Target, a cell wall hydrolase SleB domain-containing protein from a Bacillota bacterium: MNVKIDAGKTTVVEVEMKTNVSDSELDLFARLVYSESKGEPYIGQVAVAASVLNRVRHPDYPNSISGVINHVVVANGKKYYQYEPVLNGTIKQPADANAKAAVHDALVGWDPSQGATGFFAYKKVPQTSWVWSRPATVTIADHRFFK

Starting design, a 94-residue minibinder: MSLKEAIRKFVSSITKNKGGELPEKVLKEFKEKFSKVDDIDDEFFINTFNKEFKKAGFTPVESSVKYENGIRNIFLSYERNGKVFSFLFRFSLK

In silico complex, binder last:
């Protein structure tokens, strides 16, 4: 059926975006966002979610949400978990409604991190840490986002 | 078909028809093309629509983007001959 375009009216076009993210992967993603950003303003929670997705799309990182979240880099025989909640087990905590909403807003394309692939709690990380040398994109509340 | 071509076909199908109708086939093709995009560029989307409507003699009036409840809302409106035509593109996960 053709859609009539009328003056003075709004034509609504609804697009269902295709995704290959399973329910279990969505749950894992929401738990990560919760554990990393509970207590942050909502836009900061979306930014954390968006930074995870920016890694998924970046050729230097695993190409799935679960792969990125569970990513471990081995250097000099040491394991470097990319997300602390995976290492310390807080990722097992169920996500709240805000973290679930933030994941969905990031998945439809909202990126308040401005293309960041990482973030850190800048008040808790010594200025000697290598993360301070990364190009910053934006600071949102307690998190400094970087490429 | 590129994203730019999908937008061009969408706009031209509306602006070239006296009835002001969007053919179902064109709408379906547009939805299918944009359903596969992982990261919609709002600036590209808005600027491309504005360019195509300007070519057809329309003047852009308003554009905005709002993210709410897992829905990306891009609103565009255009004016020609004292009449305003508005579009709300709503992108959500399946």
């Amino acid at each position: 059926m053709n859609v009539k375009i009328d003056a003075g009216k709004t034509t609504v076009v609804e697009v269902e975006m295709k995704t290959n993210v399973s329910d279990s992967e969505l749950d894992l993603f929401a738990r990560l966002v919760y554990s990393e950003s509970k207590g942050e303003p909502y836009i900061g929670q979306v930014a954390v979610a968006a930074s995870v997705l920016n890694r998924v799309r970046h050729p230097d990182y695993p190409n799935s949400i679960s792969g990125v979240i569970n990513h471990v880099v081995v250097a000099n025989g040491k394991k470097y978990y990319q997300y602390e909640p995976v290492l310390n087990g807080t990722i097992k905590q169920p996500a709240d409604a805000n973290a679930k909403a933030a994941v969905h807003d990031a998945l439809v394309g909202w990126d308040p991190s401005q293309g960041a692939t990482g973030f850190f709690a800048y008040k808790k990380v010594p200025q000697t840490s290598w993360v301070w040398s990364r190009p910053a994109t934006v600071t949102i509340a307690d998190h400094r986002f970087f490429k | 078909m590129s994203l730019k071509e999908a937008i061009r076909k969408f706009v031209s199908s509306i602006t070239k028809n006296k009835g002001g109708e969007l053919p179902e086939k064109v709408l379906k093709e547009f939805k299918e093309k944009f359903s596969k995009v992982d990261d919609i560029d709002d600036e590209f989307f808005i600027n491309t629509f504005n360019k195509e409507f300007k070519k057809a003699g329309f003047t852009p009036v308003e554009s905005s983007v709002k993210y709410e409840n897992g829905i990306r809302n891009i609103f565009l409106s255009y004016e020609r001959n004292g009449k305003v035509f508005s579009f709300l593109f709503r992108f959500s996960l399946k």

The site centres on the target's extended N-terminal segment, Met1 to Lys18. The binder's fourth strand pairs with target Thr11 to Met17 through backbone hydrogen bonds, and its first strand pairs with target Val3. Its middle strands meet a second patch, target Asp105 to Trp110.

All structures and outcomes here are computed predictions, so real binding may differ. Residues belong to the binder unless marked as the target's.

## Mutant 1

Q: Glu32 forms a salt bridge with target Lys18, Asp38 grazes target Arg57, Tyr67 rests on target Gly109 and Trp110, and Phe85 meets target Asp6 and Ala7. What follows from Glu32Ala, Asp38Asn, Tyr67Arg and Phe85Val?

A: The mutant ranks far worse than the start. The salt bridge disappears, Arg67 keeps only target Trp110, and Val85 meets target Ile5 instead. Losing two aromatic rings together may cost packing, but no swap is isolated.

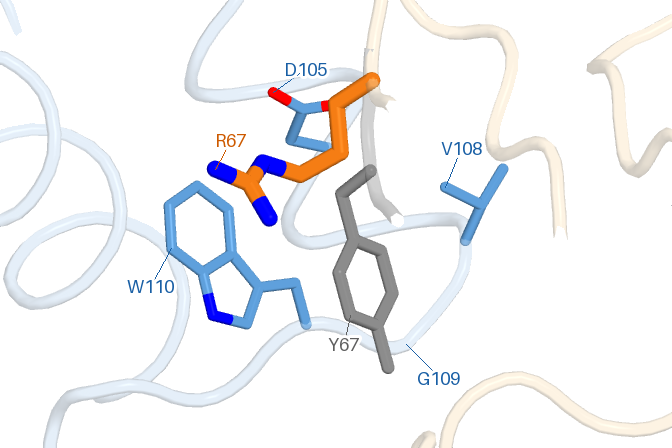
Tyr67Arg beside target Gly109 and Trp110, with the old side chain gray, the new one orange and target residues blue. Only one of the repeated predictions is pictured each time, with dashes for its possible hydrogen bonds; the description keeps to bonds found in a majority of the models.

## Mutant 2

Q: How do Leu3Ile, Ser35Gly, Arg72Lys and Leu93Phe fare? Leu3 has no steady target contact, Ser35 pairs with target Lys18, Arg72 hydrogen-bonds to the backbone of target Val108, and Leu93 lies against target Leu107 and Val108.

A: They rank about level with the start. Gly35 keeps the backbone bond, which needs no side chain. Phe93 adds contact with target Met17 to Thr19, perhaps offsetting the lost Arg72 hydrogen bond and Glu32 salt bridge.

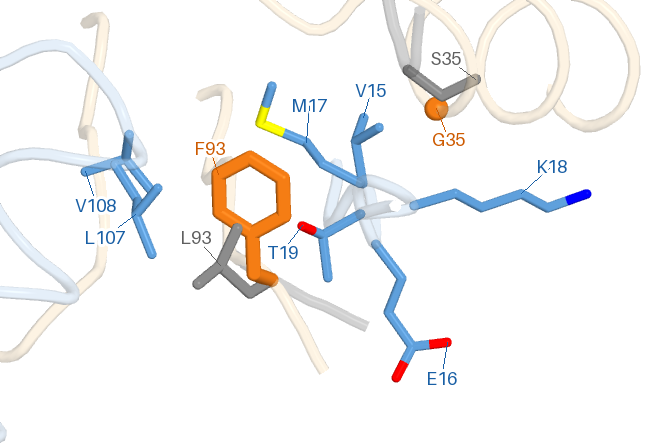
Leu93Phe and Ser35Gly with target Val15 to Thr19, Leu107 and Val108.

## Mutant 3

Q: Leu27, in the second helix, touches target Val13. Tyr67 covers target Gly109 and Trp110, while Glu68 and Ile71 skim target Asp105. What do Leu27Lys, Tyr67Trp, Glu68Ile and Ile71Phe do?

A: The modelled interface deteriorates sharply. The swaps at 67, 68 and 71 keep the same partners, but Lys27 leaves target Val13 for target Val3. A charge among these nonpolar residues is a plausible cause.

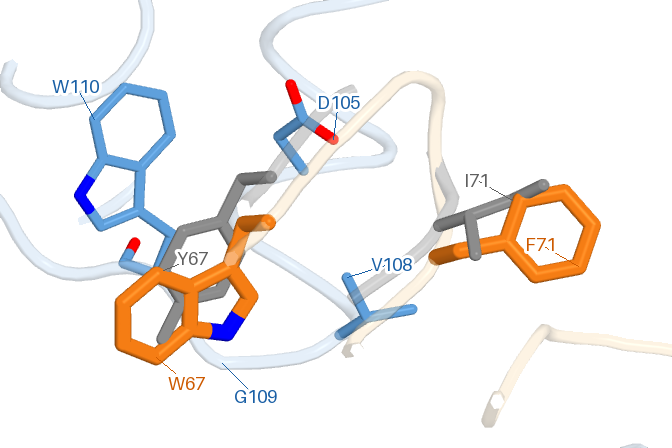
Tyr67Trp and Ile71Phe near target Asp105, Val108, Gly109 and Trp110.

## Mutant 4

Q: In the fourth strand, Ser86 touches target Thr10 and pairs with target Thr11, and Phe89 sits on target Val13. What happens with Ser86Trp and Phe89Asn?

A: This design scores far below the start. It cannot be placed reliably on the target, so its contacts are unknown. Tryptophan may crowd the paired strands, or asparagine may remove needed hydrophobic packing.

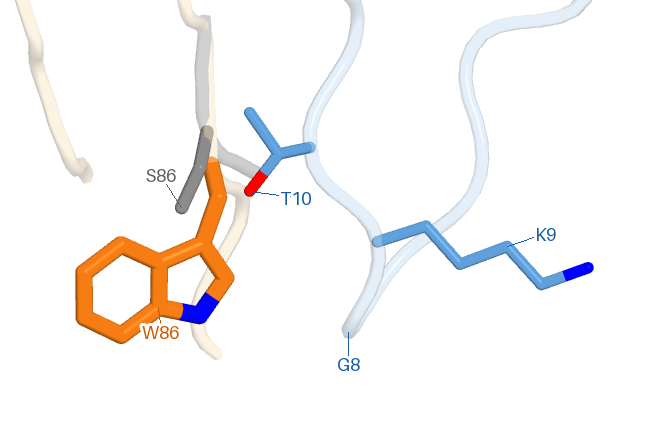
Ser86Trp laid onto the earlier pose, beside target Gly8, Lys9 and Thr10.

## Mutant 5

Q: What comes of Phe34Ile, Glu68Lys, Ser86Gln and Phe87His? Phe34 brushes target Val15, Glu68 skims target Asp105, Ser86 meets target Thr10, and Phe87 contacts target Ile5 and Thr11.

A: The ranking hardly moves. Ile34 settles against target Val15, Gln86 adds a hydrogen bond to target Thr10, and His87 retains only target Ile5. Position 86 evidently has room for a longer, flexible polar side chain.

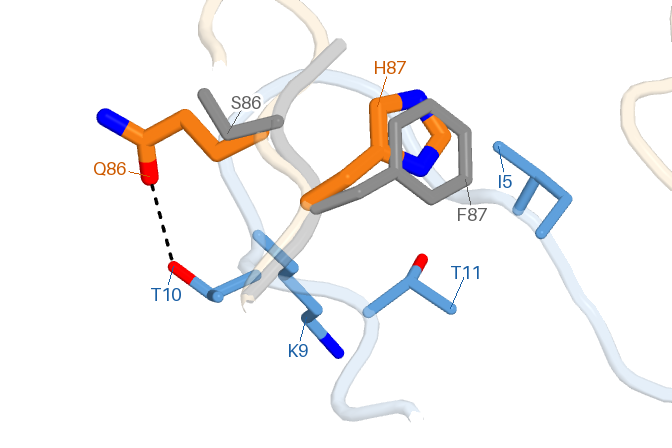
Ser86Gln and Phe87His with target Ile5, Lys9, Thr10 and Thr11.

## Mutant 6

Q: Glu24 hydrogen-bonds to target Met1, Leu88 touches target Val12, Arg90 lies across target Val12 and Glu14, and Lys94 pairs with target Met17. Where do Glu24Gln, Leu88Phe, Arg90Lys and Lys94Arg leave the design?

A: It scores about the same as the start. Arg94 gains a salt bridge to target Glu16 and Phe88 reaches target Thr10, while the bond to target Met1 and the Glu32 salt bridge go. These changes may cancel, or matter little while the strands stay paired.

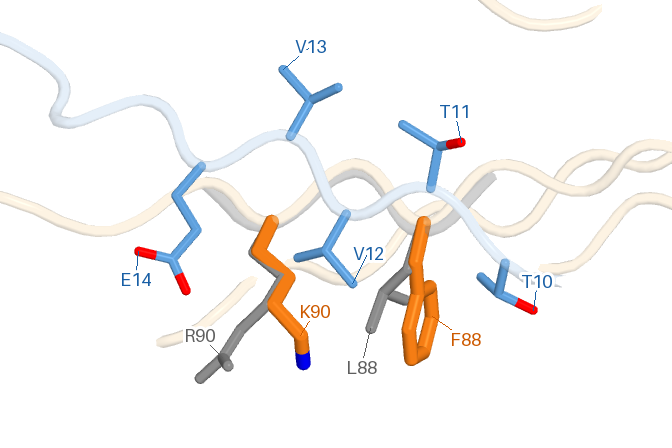
Arg90Lys and Leu88Phe along target Thr10 to Glu14.

## Mutant 7

Q: Phe85 rests against target Asp6 and Ala7, and Leu88 against target Val12. What is the effect of Phe85Met and Leu88Gln?

A: The rank is essentially unchanged. Met85 turns to target Ile5, and Gln88 gives up target Val12 but keeps its backbone bonds. Strand pairing seems to matter more at 88 than a hydrophobic side chain.

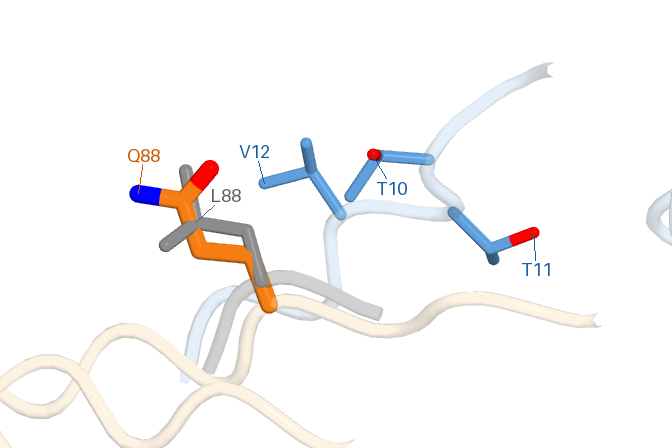
Leu88Gln beside target Thr10, Thr11 and Val12.

## Mutant 8

Q: How does the design respond to Glu24Gly, Ser35Gln, Asp39Ile and Lys83Ile? The old residues contact target Met1, Lys18, Arg57 and Ala7, respectively.

A: It ranks much lower. The binder shifts, and Gln35 bonds to the backbone of target Glu16. Ile39 adds target Val56 and Ile83 adds target Ile5, but Phe10 and Phe30 leave target Val13, and Ile14 leaves target Ile5. The new contacts apparently cannot replace that helix packing. Glycine may also loosen the second helix.

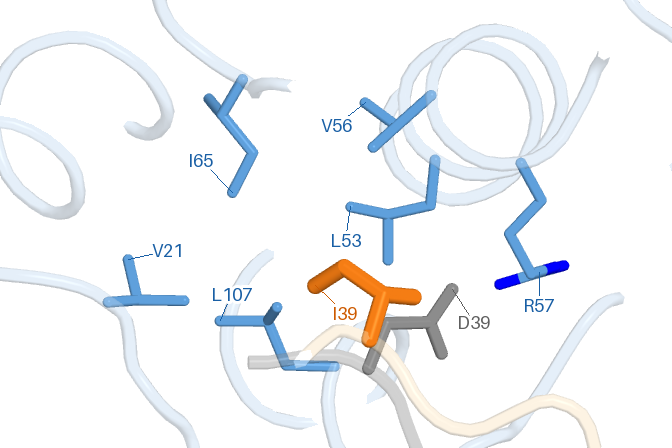
Asp39Ile near target Val56 and Arg57, with the old binder laid onto the new pose.

## Mutant 9

Q: Ile40, in a loop, lightly touches target Met17, and Tyr67 covers target Gly109 and Trp110. What about Ile40Tyr with Tyr67Thr?

A: The mutant roughly ties with the start, which is still the running best. Tyr40 finds no steady partner, and Thr67 contacts target Asp105 and Trp110. An aromatic ring at 67 therefore appears optional.

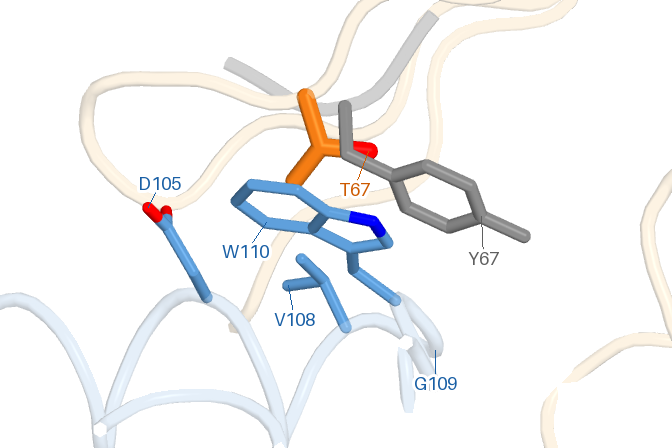
Tyr67Thr with target Asp105, Val108, Gly109 and Trp110.

## Mutant 10

Q: Ile71 grazes target Asp105 and Val108, Phe85 meets target Asp6 and Ala7, Arg90 spans target Val12 and Glu14, and Lys94 pairs with target Met17. How do Ile71Val, Phe85Tyr, Arg90Ala and Lys94Arg fare?

A: The mutant scores above the start and becomes the running best, carrying all four swaps forward. Val71 and Tyr85 keep the same partners, Ala90 retains only backbone bonds, and Arg94 forms a salt bridge with target Glu16. Leu93 also gains target Met17. The same bridge appears in mutant 6 without a net gain, so it is unlikely to be the whole explanation.

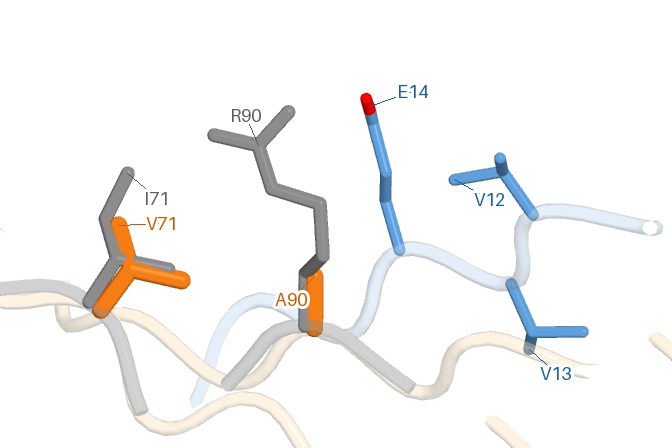
Arg90Ala and Ile71Val, with target Val12, Val13 and Glu14.

## Mutant 11

Q: Gly20, in a loop, and Arg94 make backbone bonds to target Ile5 and Met17, respectively, and Arg94 bridges to target Glu16. What do Gly20Asn and Arg94Lys change?

A: The result is on a par with the running best. Both backbone bonds survive while the salt bridge goes, again suggesting that the bridge contributes little.

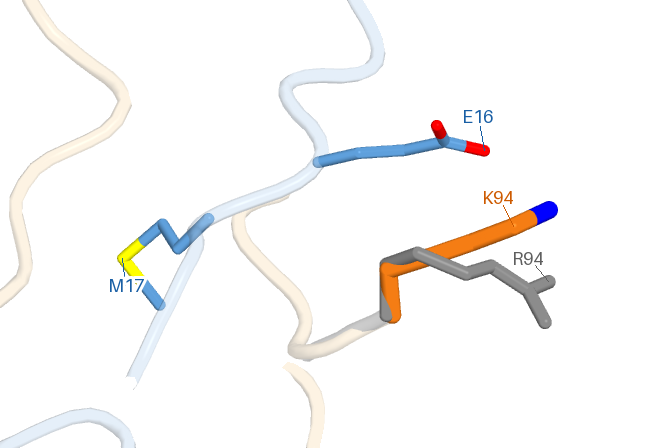
Arg94Lys beside target Glu16 and Met17.

## Mutant 12

Q: What if Gly20Asn comes with Arg72Lys? Gly20 pairs with target Ile5, and Arg72, in the third strand, touches target Val108 and bonds to its backbone.

A: Neither design clearly outranks the other. Asn20 keeps the pairing, and Lys72 keeps the packing without the hydrogen bond. A new bond from Tyr67 to the backbone of target Gly109 may compensate.

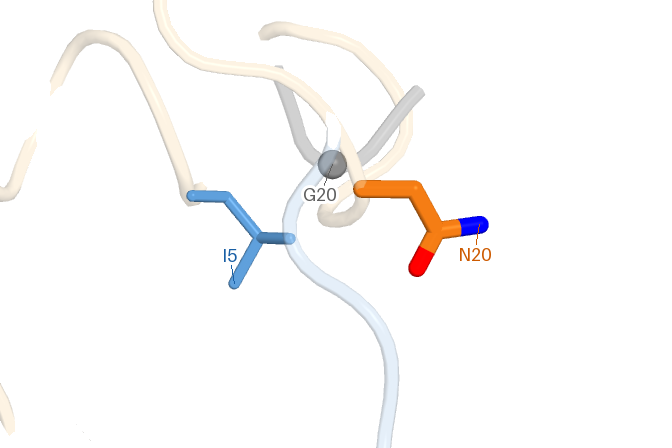
Gly20Asn next to target Ile5.

## Mutant 13

Q: Leu22, in the first strand, pairs with target Val3, and Phe91 lies on target Val15 and Met17. What follows from Leu22Val and Phe91Leu?

A: The modelled interface holds about steady. Val22 keeps its pairing and touches target Ile5, and Leu91 keeps both partners, though Arg94 loses its backbone bond to target Met17. Smaller hydrophobic side chains seem adequate on this nonpolar surface.

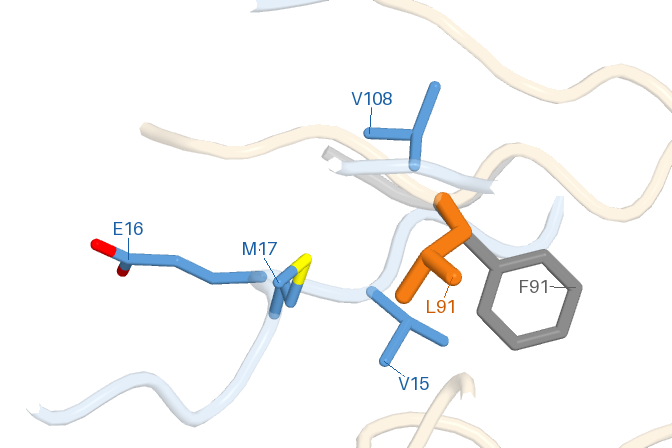
Phe91Leu with target Val15, Glu16, Met17 and Val108.

## Mutant 14

Q: Lys31 touches target Val13 and bonds to the backbone of target Glu14. Tyr67 covers target Gly109 and Trp110, Lys83 meets target Ala7, and Arg94 bridges to target Glu16. Where do Lys31Glu, Tyr67Ile, Lys83Phe and Arg94Tyr land?

A: They score far below the running best. Glu31 has no steady target contact, while the other new residues keep their neighbours. The binder shifts, parting Phe10 from target Val13, and Ile14 and Gly20 from target Ile5. Repulsion between Glu31 and target Glu14 or Glu16 is one possible cause, untested on its own.

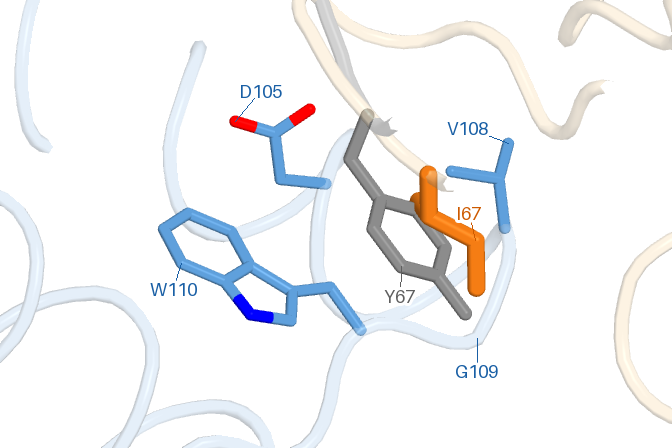
Tyr67Ile near target Asp105, Val108, Gly109 and Trp110.

## Mutant 15

Q: Gly20 pairs with target Ile5, while Asp42, in the third helix, has no steady target contact. What do Gly20Leu and Asp42Asn do?

A: The modelled interface improves, and both swaps enter the running best. Leu20 keeps the same backbone bond, and Asn42 still lacks a partner. Elsewhere Tyr85 gains target Ile5, Tyr67 gains target Val108, and a few hydrogen bonds change. The swapped residues' own contacts do not explain the gain.

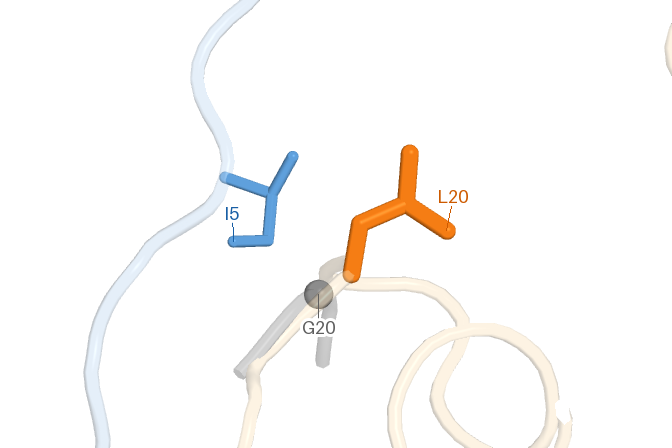
Gly20Leu next to target Ile5.

## Mutant 16

Q: In the second helix, Glu24 touches target Met1 and pairs with its backbone, and Lys36 has no steady partner. How do Glu24Leu and Lys36Glu compare?

A: They rank alongside the running best and are not kept. Leu24 preserves both contacts, suggesting that charge is unnecessary there, and Glu36 only brushes target Lys18.

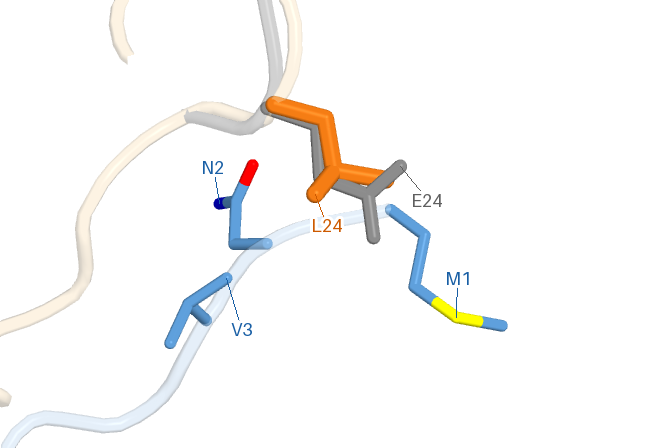
Glu24Leu beside target Met1, Asn2 and Val3.

## The overall best

Mutant 15 ranks far better than the start. It carries Gly20Leu, Asp42Asn, Ile71Val, Phe85Tyr, Arg90Ala and Lys94Arg, and its interface is predicted with confidence.

Its sequence: MSLKEAIRKFVSSITKNKGLELPEKVLKEFKEKFSKVDDIDNEFFINTFNKEFKKAGFTPVESSVKYENGVRNIFLSYERNGKVYSFLFAFSLR

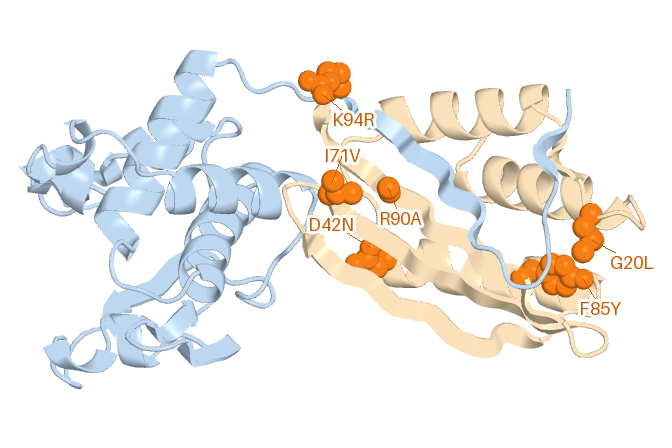
The whole final complex, with the target pale blue, the binder pale orange and side chains that differ from the start as orange spheres.

## What this target wants

The predictions favor backbone pairing along the target's N-terminal segment, through binder positions 20, 22, 24 and 35 and the even positions from 84 to 94. Because these bonds use the main chain, side chains can vary: the best design has leucine at 20 and alanine at 90, and glutamine is tolerated at 86 or 88.

They also favor hydrophobic cover around that pairing. Phe10, Leu27, Phe30 and Phe89 surround target Val13, joined by Lys31. Ile14, Tyr85 and Phe87 cover target Ile5, and phenylalanine or leucine at 91 and 93 suits target Val15, Met17, Leu107 and Val108. At the second patch, tyrosine or threonine serves at 67, and arginine or lysine at 72. The salt bridges from 32 and 94 appear dispensable.

The predictions disfavor changes that pull the helices off target Ile5 and Val13. Lysine at 27, glutamate at 31, glycine at 24, and tryptophan at 86 with asparagine at 89 are reasonable things to avoid, though the evidence for each comes from combined swaps.